Designing a nanobody against a Bacillus methyltransferase

The target is methylated-DNA--protein-cysteine methyltransferase from Bacillus: MGFYIEMTSPFGQAYIVEENNHITHLLFEKEELKQLQQDGLELRPAETELLKEAKRQLEEYFQGERKTFTLPLRQDGTPFQKKVWEALQSIPYGESRSYLDIACAVGNPKAVRAIGQANKRNALPILIPCHRVIGKNRSLTGYSGNETDKKAVLLDIENIAYKGK

The starting nanobody, numbered sequentially along its chain: QVQLQESGGGLVQPGGSLRLSCAASGTTISRNFLGWYRQAPGKERELVASITKRGITFYAESVEGRFTISRDNVKNTLYLQMNSLKPEDTAMYYCRDRNANSWGQGTQVTVSS

The two are predicted to dock like this:
């Protein structure tokens, strides 16, 4: 049993998902929400106290007023993926890291491609700050069209320098 | 008191152009995170375009390449230039200032032959 709340984001309608008193997903497409249901998650719209708090913290982030989140998060994955997501959470607001930096932090400097895949599997963007990992020469490579635009907005919110396209 | 006043809507033929304006008072929009949203009857409000404090823009896929968000800091006004209009662009258009947590009252755009 899961619950979700909608919010109006700078990227369109967003959906915040809670399961078992943890935030599990932040989605920007309704089709992603439908996919969770097709995968067997029963979802109901609800304004739980946790979902209201998550919405409030995200609104404050987009306003430039919040730099850290205090939400219980849960994201299932392989042990390697979880190490990557933990390393991402260690990147302070307003700072960036290279993919190599993250690969070294998880103890496998040769795993740069796998870091990129773990970033793409991140169901909690912003809350687990995959946007703070920037490609070689501080470019936005590795993201496609719409996702590159979202990343650029997030980097601007946090005043993180990057090379534009 | 923050106030956002949209204007520039109207009736236009498919393929036509309109420019929407959102005049702001009670806030200086030059450093604010702003956007245009739209709502058609019976549908949810959806993003059209956003612009950050430093001018980074984001567009909904349905309007990318046809619409341009911009602002004039001297006039304290947000714009939406809409080109190549289609019937599915028919909606009430609202401006949003995230820093002021404010919405405008909306301006109607109708694209019909």
């Amino acid at each position: 049993m899961g619950f979700y709340i909608e919010m109006t984001s700078p990227f369109g309608q967003a959906y915040i998902v809670e399961e078992n008193n943890h935030i599990t997903h932040l989605l920007f497409e309704k089709e992603e929400l439908k996919q969770l249901q097709q995968d067997g998650l029963e979802l109901r719209p609800a304004e739980t106290e946790l979902l209201k708090e998550a919405k409030r913290q995200l609104e404050e982030y987009f306003q430039g007023e919040r730099k850290t989140f205090t939400l219980p998060l849960r994201q299932d994955g392989t042990p390697f993926q979880k190490k990557v997501w933990e390393a991402l959470q260690s990147i302070p607001y307003g700072e960036s890291r290279s993919y190599l930096d993250i690969a070294c932090a998880v103890g496998n400097p040769k795993a740069v491609r796998a870091i990129g895949q773990a970033n793409k599997r991140n169901a909690l963007p912003i809350l687990i700050p995959c946007h703070r990992v920037i490609g070689k020469n501080r470019s936005l490579t590795g993201y496609s069209g719409n996702e590159t635009d979202k990343k650029a907005v997030l980097l601007d919110i946090e005043n993180i320098a990057y090379k534009g396209k | 008191q923050v106030q956002l006043q949209e204007s520039g809507g109207g009736l236009v033929q498919p393929g036509g152009s309109l420019r929407l304006s959102c005049a702001a008072s009670g806030t200086t929009i030059s450093r604010n995170f702003l956007g245009w949203y739209r709502q058609a009857p019976g549908k949810e409000r959806e993003l059209v375009a956003s612009i950050t404090k430093r001018g980074i823009t984001f567009y909904a896929e349905s309007v990318e390449g046809r619409f341009t968000i911009s602002r004039d800091n001297v006039k304290n006004t947000l714009y939406l230039q809409m080109n190549s209009l289609k019937p599915e662009d028919t909606a009430m258009y609202y401006c949003r200032d995230r820093n002021a947590n404010s919405w405008g009252q909306g301006t109607q755009v109708t694209v019909s032959s």

All structures and binding outcomes here are computed predictions, not laboratory measurements.

1. Problem: Does T52K+R98W give stronger predicted binding than the template (the best design so far, here the starting nanobody)? Solution: No, predicted binding weakens greatly. In the template, T52 in CDR2 rests against target V153 and D156 and hydrogen-bonds to D156. R98 in CDR3 lies along target S9 and P10 and hydrogen-bonds to the backbone of T8 and S9. The mutant cannot be placed reliably, and either mutation could be responsible.

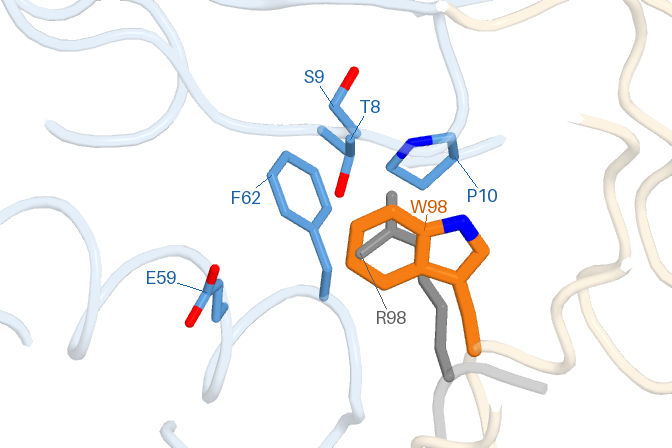
R98W near target T8, S9, P10 and F62, with the old side chain gray, the new one orange and target residues blue. Only one of the repeated predictions is pictured each time, with dashes for its possible hydrogen bonds; the text follows the consensus of the predictions, so the two can differ.

2. Problem: Is F33L expected to strengthen, weaken or preserve binding? Solution: It weakens it severely, by this estimate. F33 in CDR1 sits among target P10, F62, V153 and I157, a hydrophobic patch formed by a loop and two helices. With leucine, no dependable binding arrangement emerges. Hydrophobicity alone seems insufficient, and the patch probably needs the breadth of the aromatic ring.

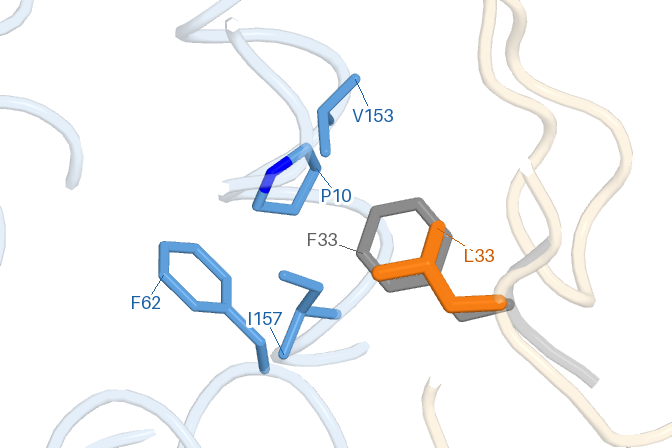
F33L, overlaid on the template's pose, near target P10, F62, V153 and I157.

3. Problem: Does F33L+R54H leave the target bound more firmly in the prediction? Solution: No, far less firmly. R54 in CDR2 forms a salt bridge with target D156 and hydrogen-bonds to N159, whereas histidine is shorter and usually uncharged. The mutant's placement is again uncertain. Since F33L does comparable damage alone, we learn little about H54.

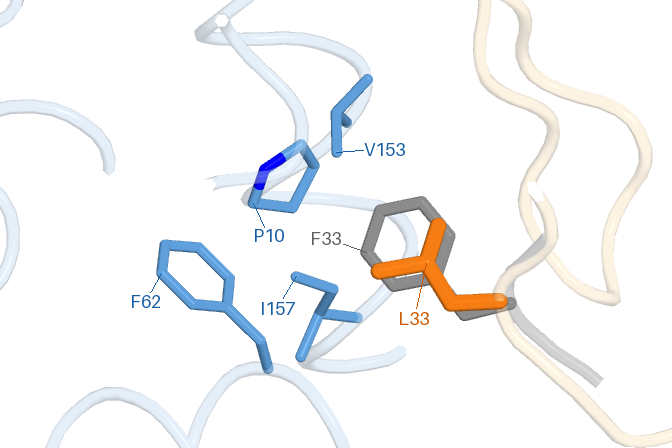
F33L, overlaid on the template's pose, beside target P10, F62, V153 and I157.

4. Problem: Is T52Y+R54N predicted to improve on the template? Solution: No, it is a large step backward. The nanobody binds in a different orientation, with Y52 against target P10, V153 and I157 and hydrogen-bonded to the backbone of F62. N54 only brushes target D149, V153 and D156. Both positions give up their polar bonds to D156, which may be what held the original arrangement in place.

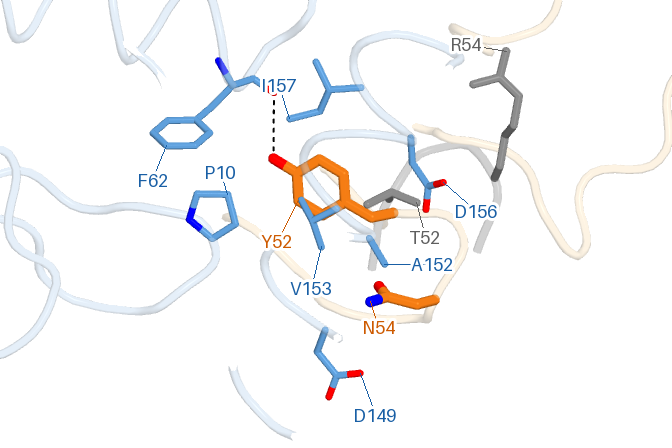
T52Y+R54N with target P10, F62, V153, D156 and I157.

5. Problem: Does I56T+R98M bring about stronger predicted binding? Solution: Yes, stronger binding is predicted, and this mutant becomes the template. I56 in CDR2 lay against target A152, V153 and D156. T56 keeps A152 and hydrogen-bonds to target D156 and Y162, suggesting that a small hydroxyl side chain suits this partly polar spot. M98 touches target P10 but lacks arginine's bonds to the loop backbone. Elsewhere, binder R54 gains a bond to the backbone of target I160, while binder F33 loses target F62 and binder S50 loses its hold on target P10. Neither mutation can be credited separately.

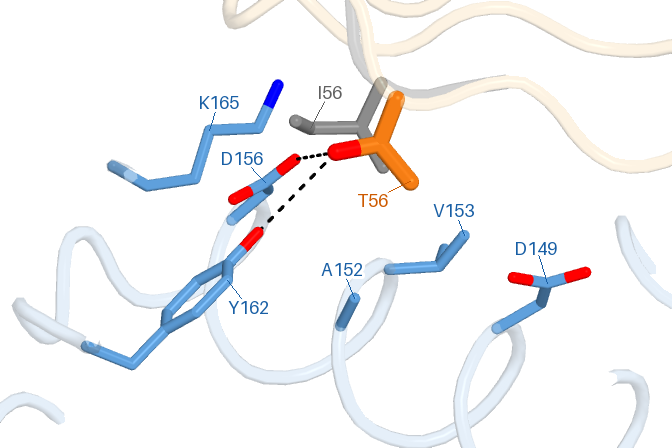
I56T among target A152, V153, D156 and Y162.

6. Problem: What is the best estimate for S50T: stronger, weaker or unchanged binding? Solution: Stronger, by this estimate, so T50 joins the template. S50 in CDR2 only grazes target P10, while T50 fits against it. The added methyl group plausibly fills a small gap beside the proline ring. Binder R54 also gains a bond to the backbone of target L155, although binder M98 slips off P10.

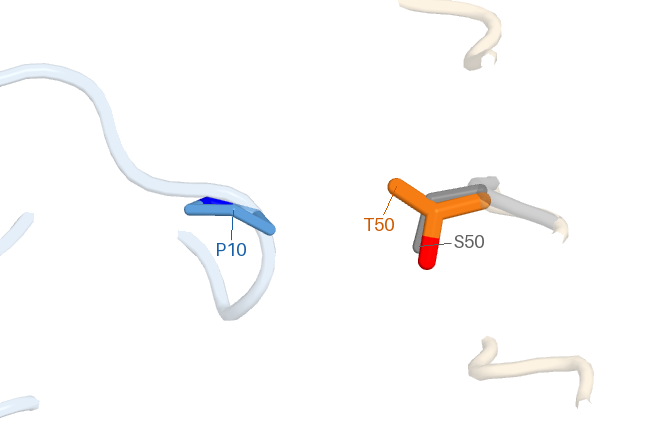
S50T beside target P10.

7. Problem: Is the target modelled as more firmly bound with F33K+T57N? Solution: No, much less firmly. The model finds no trustworthy placement. T57 in CDR2 has only marginal contact with target D149, whereas F33 covers target P10, V153 and I157. A charge in that hydrophobic patch is the likelier cause, though this pair cannot prove it.

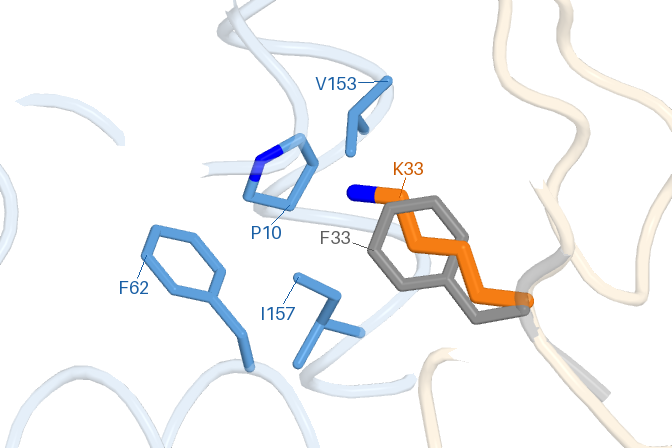
F33K, overlaid on the template's pose, near target P10, F62, V153 and I157.

8. Problem: Is the T50V+F58H mutant a predicted improvement? Solution: No, it is roughly equal, and the template stays. V50 only skims target P10 and V153. In CDR2, H58 keeps phenylalanine's contacts with target F11, D149 and K150, and turns the contact with N146 into a hydrogen bond. Binder Y37 and R96 gain bonds to the backbone of target P10 and T8, respectively, and binder M98 returns to P10, while binder L47 loses target G12. Gains and losses may cancel.

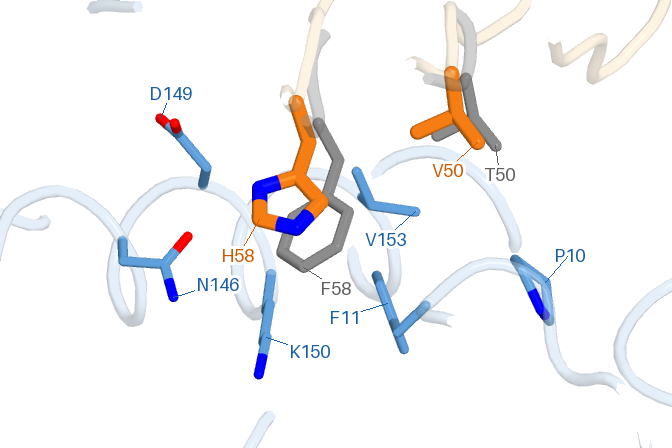
T50V+F58H with target P10, F11, N146, D149, K150 and V153.

9. Problem: Does R54I+T56L make predicted binding stronger than the template's? Solution: No, it is predicted to weaken drastically. R54 supplies the salt bridge to target D156 and bonds to the backbone of L155 and I160, while T56 bonds to target D156 and Y162. Hydrocarbon side chains can make none of these bonds, which probably explains why the mutant has no reliable placement.

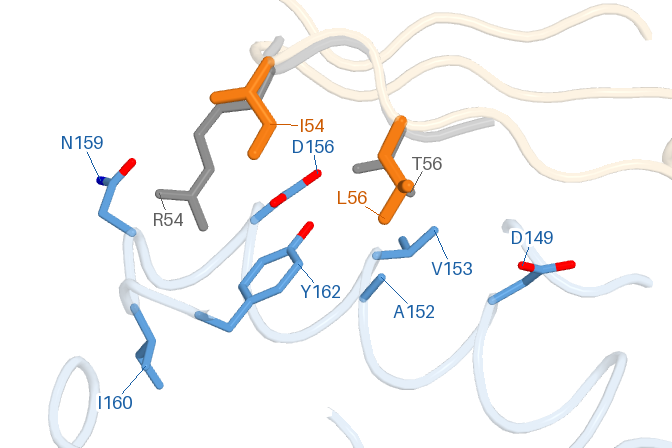
R54I+T56L, overlaid on the template's pose, near target A152, D156, N159, I160 and Y162.

10. Problem: Should we expect R54I alone to strengthen, weaken or preserve binding? Solution: It weakens it sharply, by this estimate. I54 still touches target D156 and also meets K165, but the salt bridge and backbone hydrogen bonds are gone. This mutant isolates position 54, and suggests that arginine's charge and hydrogen-bonding reach matter more than simply occupying the space.

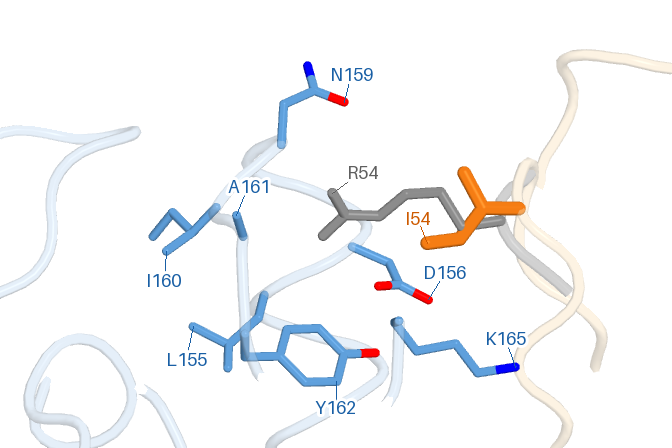
R54I near target L155, D156, N159, I160 and K165.

11. Problem: Does F58Y+M98Y hold the target more firmly in the model? Solution: Yes, more firmly, and both mutations enter the template. Y58 keeps the same neighbors as F58: target F11, N146, D149 and K150. M98 had only glancing contact with target F62 and Q63, whereas Y98 settles against P10 and F62. Binder N101 gains a hydrogen bond to target Q63, and binder R54 trades its bond to the backbone of target L155 for one to that of N159. A like-charge approach between binder E44 and target E6 also disappears. Better coverage by Y98 is a plausible explanation, but neither mutation is tested alone.

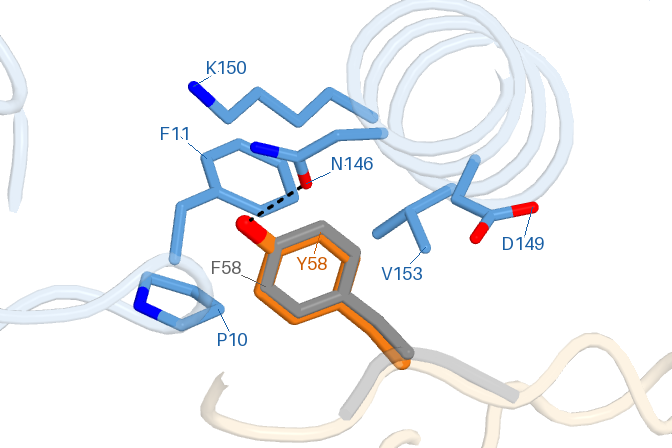
F58Y with target F11, N146, D149 and K150.

12. Problem: Is N101L predicted to be an advance on the template? Solution: No, it is a step backward. N101 in CDR3 both touches and hydrogen-bonds to target Q63, and leucine keeps only the touch. Binder N99 gains a bond to Q63 through its own backbone, but binder Y98 loses target F62. The exposed glutamine seems to prefer an amide partner.

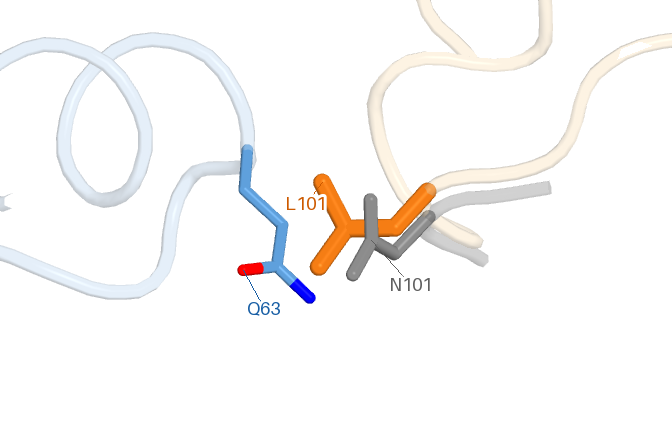
N101L beside target Q63.

13. Problem: Does T52K on its own bring about stronger predicted binding? Solution: No, predicted binding weakens. One might expect lysine to pair with target D156, T52's hydrogen-bond partner. Instead, the nanobody takes a different orientation, with K52 against target F11 and bonded to its backbone. As with tyrosine earlier, a large side chain may not fit the space beside V153 and D156.

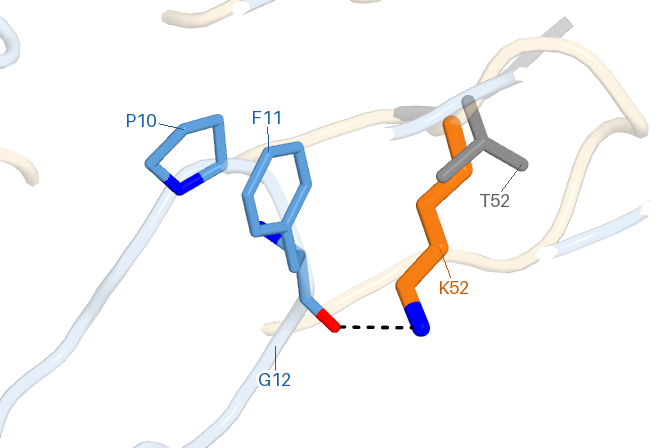
T52K near target P10, F11 and G12, with the template overlaid on the mutant's pose.

14. Problem: Is T56R+N99G estimated to strengthen, weaken or preserve binding? Solution: It weakens it greatly, by this estimate. R56 still touches target A152 but lacks threonine's hydrogen bonds to D156 and Y162. In CDR3, G99 loses asparagine's bond to the backbone of target Q63 and hardly reaches that residue. Binder R54 also loses its contacts with target K165. With losses in both loops, the blame cannot be divided.

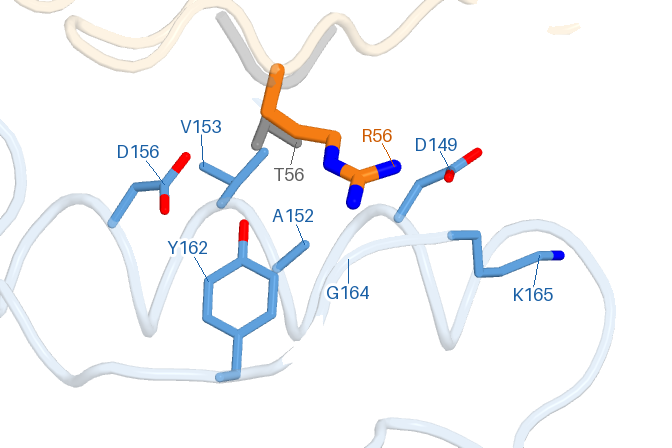
T56R among target A152, D156, Y162 and K165.

15. Problem: Does Y98H+N101T leave the target more firmly bound, according to the prediction? Solution: No, far less firmly. H98 only skirts target P10, F62 and Q63, where tyrosine lay against P10 and F62. T101 stays beside Q63 without hydrogen-bonding to it. The smaller, more polar ring and the missing bond probably both loosen the hold of CDR3.

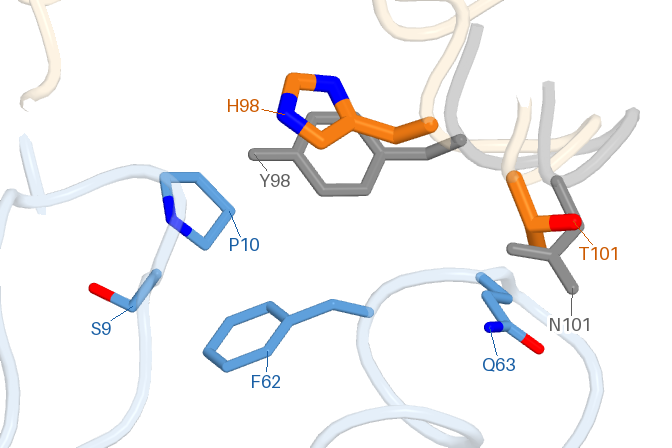
Y98H+N101T near target S9, P10, F62 and Q63.

16. Problem: Is F33G+N99D predicted to do better than the template? Solution: No, it is a major step backward, with no credible placement on the target. Glycine removes the ring that covers target P10, V153 and I157. Aspartate replaces the amide that bonds to the backbone of target Q63 and cannot donate a hydrogen bond. Given the result for F33L, the lost ring could suffice, so the effect of D99 remains unknown.

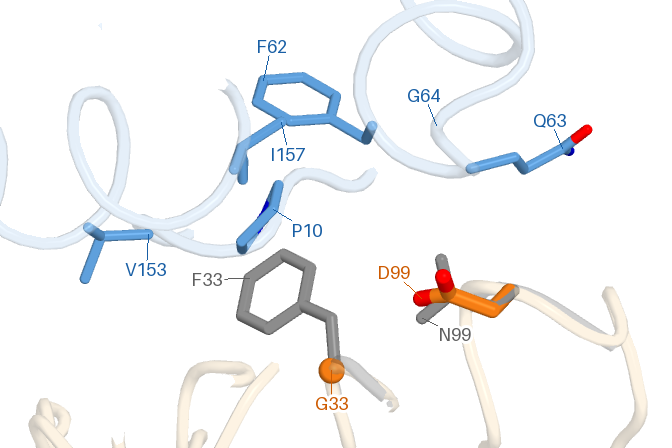
F33G+N99D, overlaid on the template's pose, near target P10, F62, Q63, V153 and I157.

The best design is mutant 11, which differs from the start by S50T+I56T+F58Y+R98Y. It is predicted to bind far better than the start, and its interface is modelled with confidence.

Its sequence is: QVQLQESGGGLVQPGGSLRLSCAASGTTISRNFLGWYRQAPGKERELVATITKRGTTYYAESVEGRFTISRDNVKNTLYLQMNSLKPEDTAMYYCRDYNANSWGQGTQVTVSS

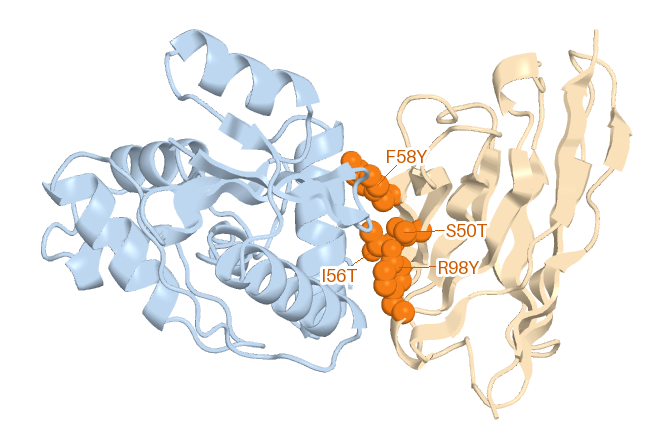
The whole final complex, with the target pale blue, the binder pale orange and side chains that differ from the start as orange spheres.

The predictions favor a binder that covers the hydrophobic surface around target P10. That means phenylalanine at binder position 33 against target P10, V153 and I157, threonine at 50 beside P10, and tyrosine at 98 across P10 and F62. Framework Y37 and L47, never varied here, line the target's T8 to G12 stretch. Binder position 58 carries an aromatic ring against target F11, N146, D149 and K150, with some apparent latitude in which ring.

Around target D156, the predictions favor well-placed polar groups: small threonines at binder positions 52 and 56, and arginine at 54 for the salt bridge and the backbone bonds to target N159 and I160. At target Q63, they favor asparagine at binder position 101 and, less certainly, at 99.

They disfavor replacing the ring at binder position 33, enlarging 52, or substituting hydrocarbon side chains for the polar ones at 54 and 101. Adding a positive charge near target D156 is no shortcut either, as mutants carrying K52 or R56 are predicted to bind less well.